User: The target is a putative N-acetyltransferase from Pseudomonadota.

Target sequence: MSLEIRIATSTDAFEACSVLRRSIVECCSLDHRDDPAILEAWLGNKTPQMVACWFASPTNFSLVAVEQGAVVGVGLLTRAGKLALCYLLPEAQGRGAGKALVEGLEAQAREWGIKALQLHSTASSQAFFVKQGYVEAGNVRSPYGVETIFCWKQIDPAGIASGDPKRKRFCNCNSA

Starting minibinder: MDIEKLSKQELLDIMEYFNERFFDLTEVIAGHGGKHKGLIEEADAFKSAFDKFDVVYRRRFVKNR

Advisor: All structures and binding outcomes here are computed predictions, not measurements.

User: Characterise the binding outcome of E20Y+T26F.

Advisor: Greatly impaired binding is predicted, so the starting design remains the incumbent. Binder Glu20 has no stable contact beforehand, while Thr26 hydrogen-bonds to target Asn45 and rests against Met50. The mutant cannot be placed reliably on the target, so neither substitution can be singled out.

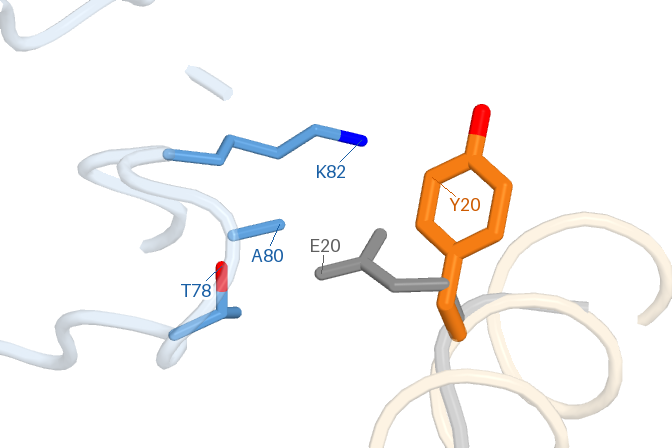
E20Y overlaid on the earlier pose near target Thr78, Ala80 and Lys82, with the old side chain gray, the new one orange and target residues blue. Only one of the repeated predictions is pictured each time, with dashes for its possible hydrogen bonds; the description keeps to bonds found in a majority of the models.

User: Would Q9E+N19F make a stronger or a weaker candidate?

Advisor: Much stronger, by prediction, and it becomes the incumbent. Binder Gln9 only grazes target Arg79, whereas Glu9 forms a salt bridge with it, as binder Asp13 now does. Binder position 19 trades a hydrogen bond to target Thr59 for packing against Cys53, Trp54 and Ser57. Charge pairing and burial of the ring may both contribute.

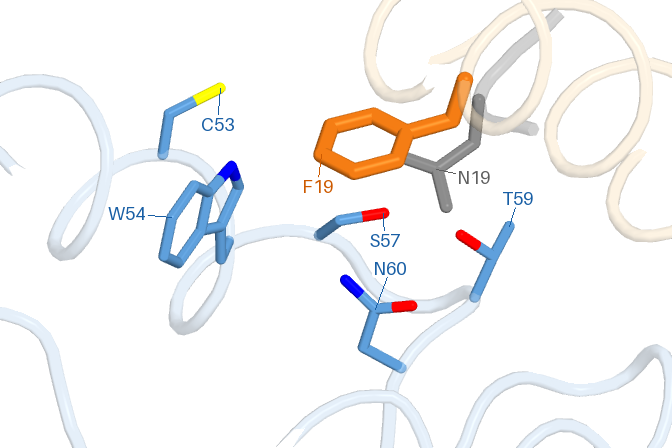
N19F beside target Cys53, Trp54, Ser57 and Thr59.

User: Is L12F+F50Y bad news for binding?

Advisor: Yes, very bad news in the prediction. Binder Phe12 keeps leucine's contacts with target Pro58 and Arg79 and adds Thr59. Binder position 50 switches from packing against target Ser57 to hydrogen-bonding with it, and binder Lys47 loses target Cys53. Extra bulk at either site may disturb the fit.

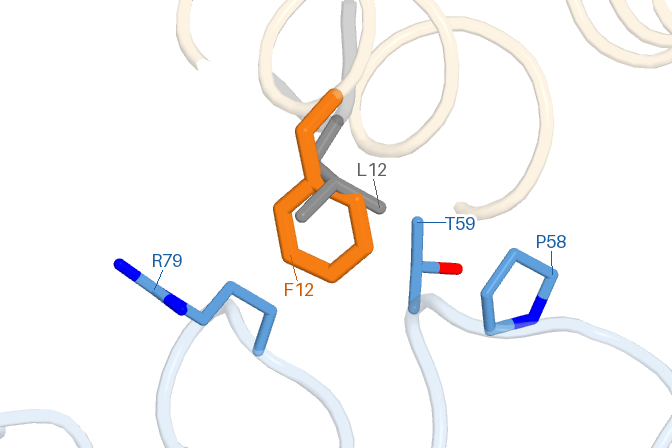
L12F beside target Pro58, Thr59 and Arg79.

User: What is the binding outcome of E27Q+G31A?

Advisor: Improved binding is predicted, and both substitutions carry forward. Binder Glu27 only skims the surface, but Gln27 hydrogen-bonds to target Lys46 and the Ala41 backbone, and lies against Asn45, Pro143 and Tyr144. Binder Ala31 settles onto target Pro143, which glycine hardly reaches. Binder Glu16 also gains a salt bridge to target Arg79, plus packing and a backbone hydrogen bond with Ala80. The amide's hydrogen-bond donor and alanine's helix-favoring methyl could each help.

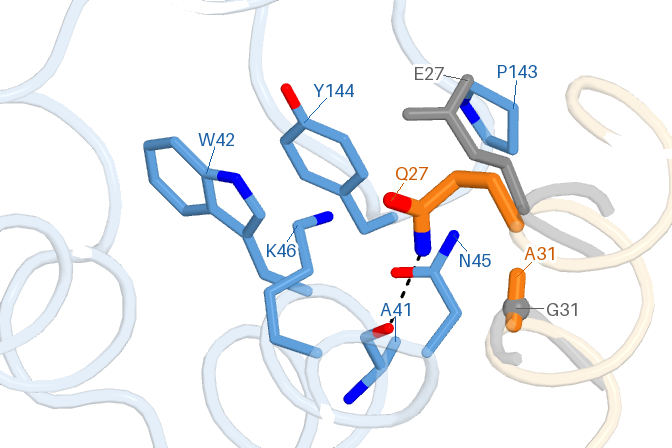
E27Q+G31A among target Ala41, Asn45, Lys46, Pro143 and Tyr144.

User: Is F19W a stronger or a weaker candidate?

Advisor: Far weaker, as modelled. Binder Trp19 still meets target Cys53 and Trp54 but loses Ser57, and binder Glu16 loses its links to target Arg79 and the Ala80 backbone. The double ring may be too large to sit here without shifting the helix.

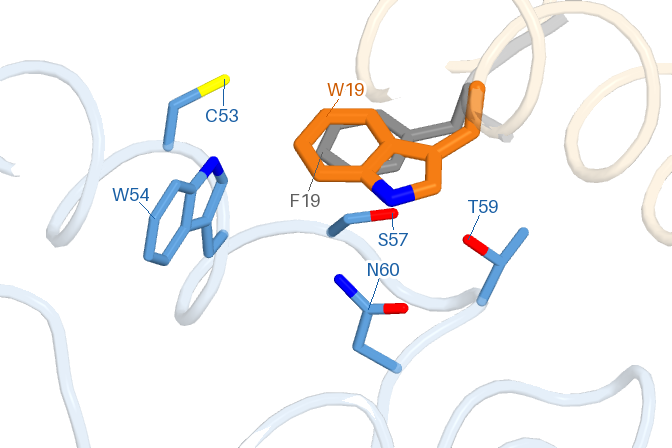
F19W beside target Cys53, Trp54 and Ser57.

User: Does I3K spell bad news for binding?

Advisor: No, the prediction is good news, and this mutant becomes the incumbent. Binder position 3 lies in a loop, with no lasting target contact before or after. Binder Glu16 gains a hydrogen bond to target Thr59 while losing its Arg79 salt bridge and its bond to the Ala80 backbone. These contacts do not explain the gain.

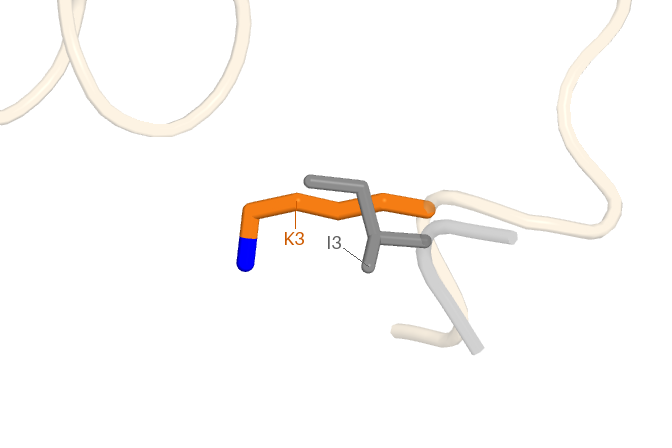
I3K, with no target residue near enough to draw.

User: Characterise the effect of E16L.

Advisor: Predicted binding is about unchanged, so the incumbent keeps Glu16. Leucine covers the same target residues, Thr59, Arg79 and Ala80, though the Thr59 hydrogen bond and binder Asp13's salt bridge disappear. Nonpolar packing may offset those losses.

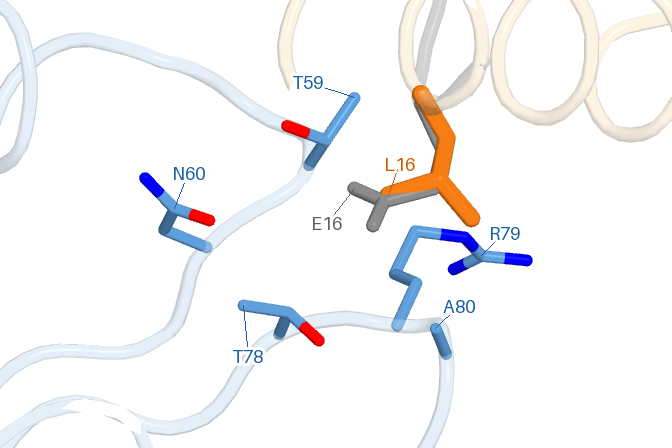
E16L beside target Thr59, Arg79 and Ala80.

User: Would L12Q+V28M bind more strongly or more weakly?

Advisor: Much more weakly, the prediction suggests. Binder Gln12 hydrogen-bonds to target Arg79 but gives up leucine's packing against Pro58, and binder Glu9 and Glu16 lose their hold on that arginine. Binder Met28 only brushes target Pro143, where valine sits closely. Poorer packing against either proline could be responsible.

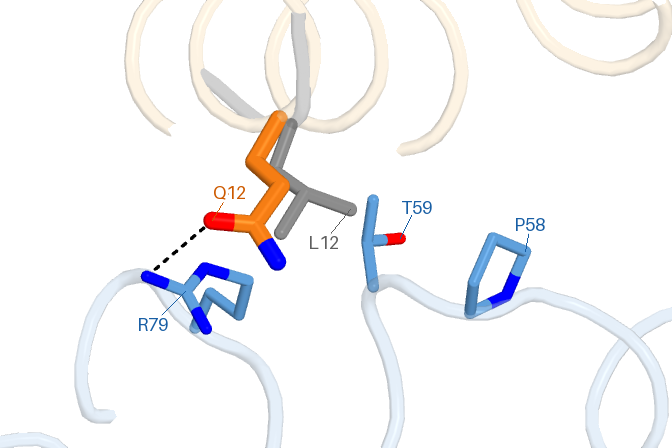
L12Q beside target Pro58, Thr59 and Arg79.

User: Is F23L bad news?

Advisor: Yes, predicted binding falls. Binder Leu23 touches target Trp54, as phenylalanine does, but binder Val28 loses target Pro143. Binder Glu16 also swaps its hydrogen bond to target Thr59 for links to Arg79 and Ala80. Leucine's branched shape may seat the helix differently.

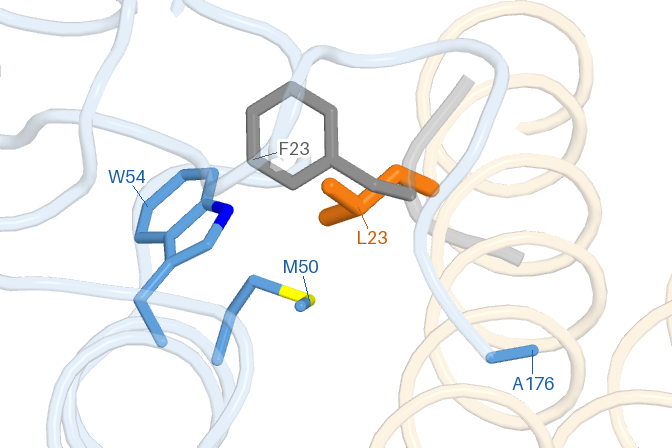
F23L beside target Met50 and Trp54.

User: How does binding fare with A30G?

Advisor: It is predicted to be impaired. Binder Ala30 nestles against target Ala41 and Gly44, while glycine scarcely reaches Glu40 and Ala41. Binder Gln27 also loses its hydrogen bonds to the target. Removing the methyl probably costs both packing and helix stability.

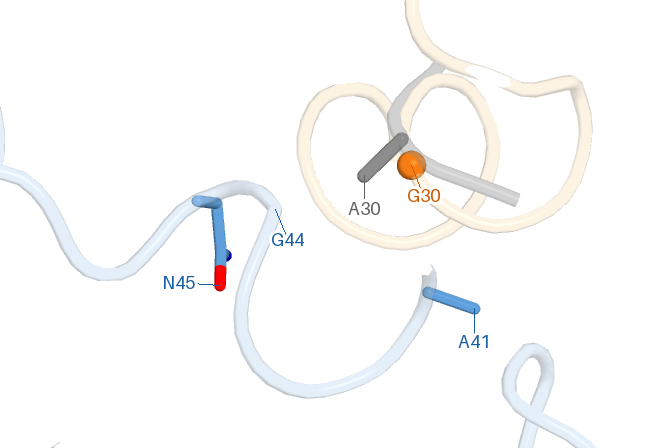
A30G beside target Ala41, Gly44 and Asn45.

User: Would M15R+E20P be a stronger or a weaker candidate?

Advisor: Far weaker, by prediction, with no dependable binding arrangement. The incumbent's Met15 lies against target Pro58, and its Glu20 forms a salt bridge with target Lys82. Proline may disrupt the first helix, and arginine may suit the nonpolar contact poorly, but their effects cannot be separated.

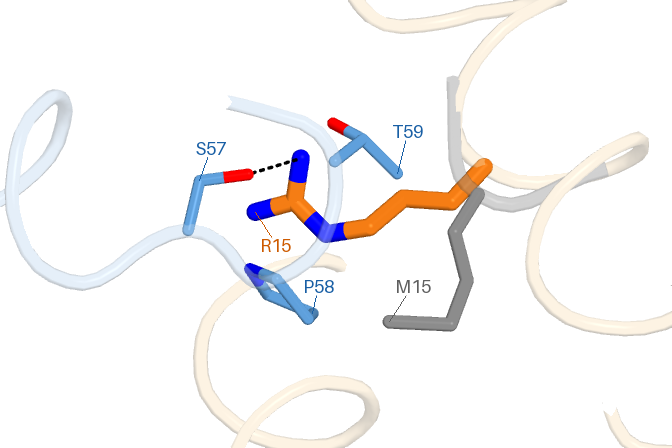
M15R beside target Ser57, Pro58 and Thr59.

User: Is L12Y+K47Y bad news for the binder?

Advisor: Yes, a large drop in binding is predicted. Binder Tyr12 keeps target Arg79 but exchanges Pro58 for Thr59, while binder Tyr47 meets target Cys53 just as lysine does. The binder's Asp13 salt bridge and Glu16 hydrogen bond vanish. A ring at position 12 may crowd its neighbors, though Tyr47 could share the blame.

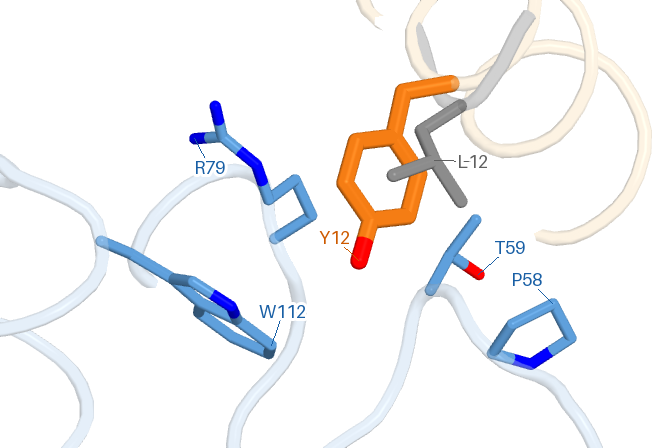
L12Y beside target Pro58, Thr59, Arg79 and Trp112.

User: Characterise the outcome of T26Q+D54I.

Advisor: Severely impaired binding, as computed. Binder Gln26 keeps target Met50 but lacks threonine's hydrogen bond to Asn45, and binder Gln27 loses its hydrogen bonds too. On the binder's second helix, Ile54 packs against target Pro58, which aspartate only grazes. Disruption around position 26 is a plausible cause, but is not isolated.

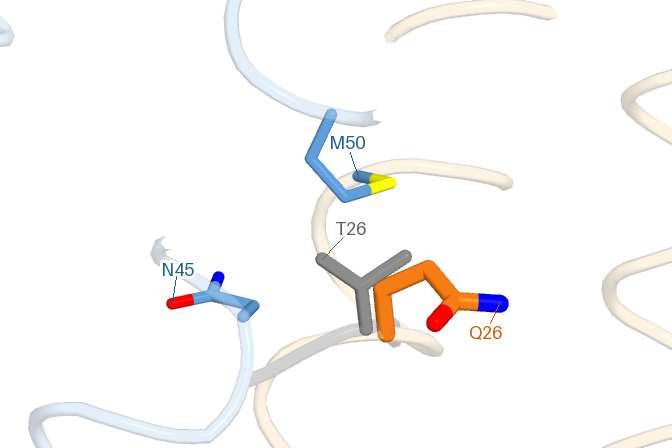
T26Q beside target Asn45 and Met50.

User: Does F23N make a stronger or a weaker candidate?

Advisor: Neither; it is predicted to be roughly equivalent, and the incumbent keeps Phe23. Asparagine hydrogen-bonds to target Trp54 instead of packing against it, which may compensate for the missing ring in a way leucine cannot. Binder Glu16 changes partners as it does in F23L, so that shift alone is unlikely to explain leucine's result.

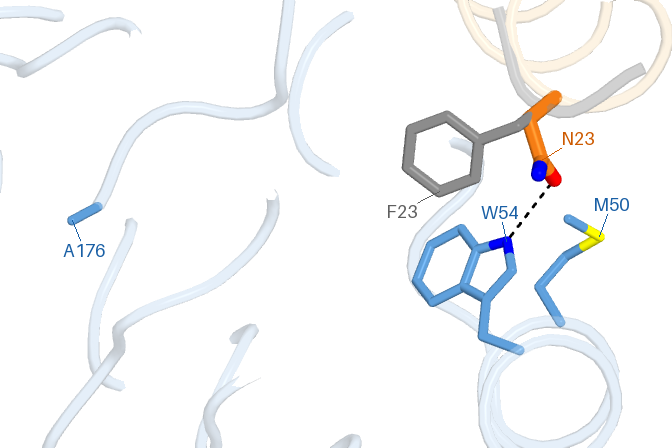
F23N beside target Met50 and Trp54.

User: Would F22L be bad news?

Advisor: Yes, weaker binding is expected. Binder Phe22 spans target Met50 and Cys53, whereas leucine makes no persistent contact, probably because it is too short. Binder Phe19 also slips from target Cys53 toward Asn60, and new hydrogen bonds elsewhere apparently fail to compensate.

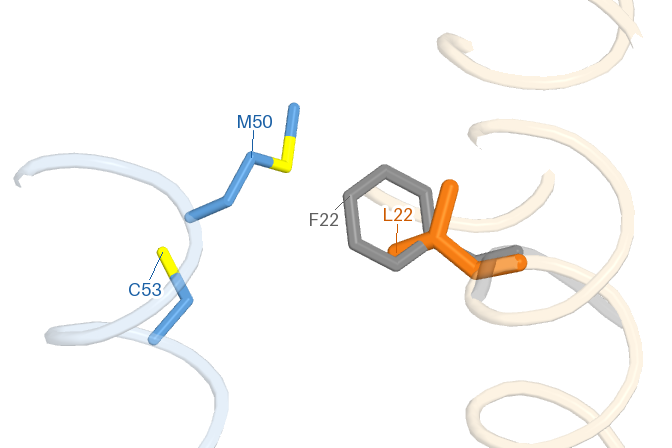
F22L beside target Met50 and Cys53.

User: What does E16I do to binding?

Advisor: It impairs predicted binding. Binder Ile16 still touches target Thr59 and Arg79 but loses Ala80 and the Thr59 hydrogen bond. The binder's Glu9 and Asp13 salt bridges go, as does its Leu12 contact with target Pro58. Since leucine is tolerated here, isoleucine's branching next to the backbone may be the problem.

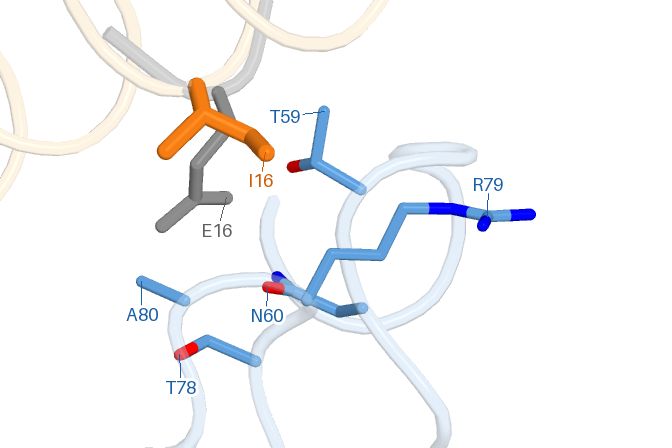
E16I beside target Thr59, Arg79 and Ala80.

User: Would F19D be stronger or weaker?

Advisor: Weaker, in the prediction. Binder Asp19 hydrogen-bonds to target Ser57 and Thr59 but gives up the ring's packing against Cys53, Trp54 and Ser57. Polar bonds seem a poor replacement for a well-fitting ring here.

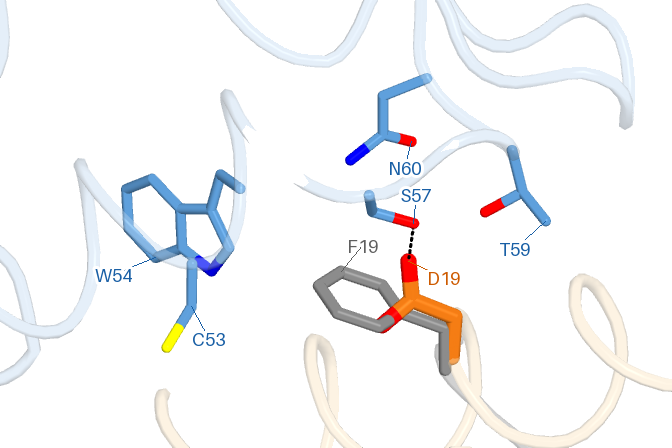
F19D beside target Cys53, Trp54, Ser57 and Thr59.

User: Which design is best overall?

Advisor: The incumbent, carrying I3K+Q9E+N19F+E27Q+G31A, is predicted to bind far better than the starting design, with a confidently modelled interface.

Final sequence: MDKEKLSKEELLDIMEYFFERFFDLTQVIAAHGGKHKGLIEEADAFKSAFDKFDVVYRRRFVKNR

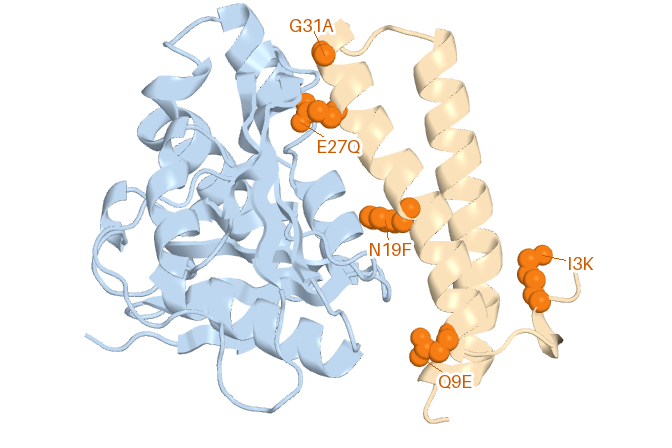
The final complex, with the target pale blue, the binder pale orange and the side chains that differ from the start as orange spheres.

User: What does this target want from a binder?

Advisor: The predictions favor an interface carried mainly by the first helix. At its center, they prefer phenylalanine at binder positions 19 and 22, against target Met50, Cys53 and Trp54. Binder position 23 can meet that tryptophan with either phenylalanine or asparagine.

At one end, the favored binder pairs acidic Glu9 and Asp13 with target Arg79, sets nonpolar Leu12 and Met15 against target Pro58, and accepts glutamate or leucine at 16. At the other, its polar Thr26 and Gln27 bond to target Asn45 and Lys46, while its compact Val28, Ala30 and Ala31 cover target Ala41, Gly44 and Pro143. The second helix adds support between target Cys53 and Pro58.

The predictions disfavor tryptophan or aspartate at binder position 19, leucine at 22 or 23, isoleucine at 16 and glycine at 30. Replacing binder Leu12 or Thr26, or putting proline inside the helix, also looks risky, though that evidence comes only from paired substitutions.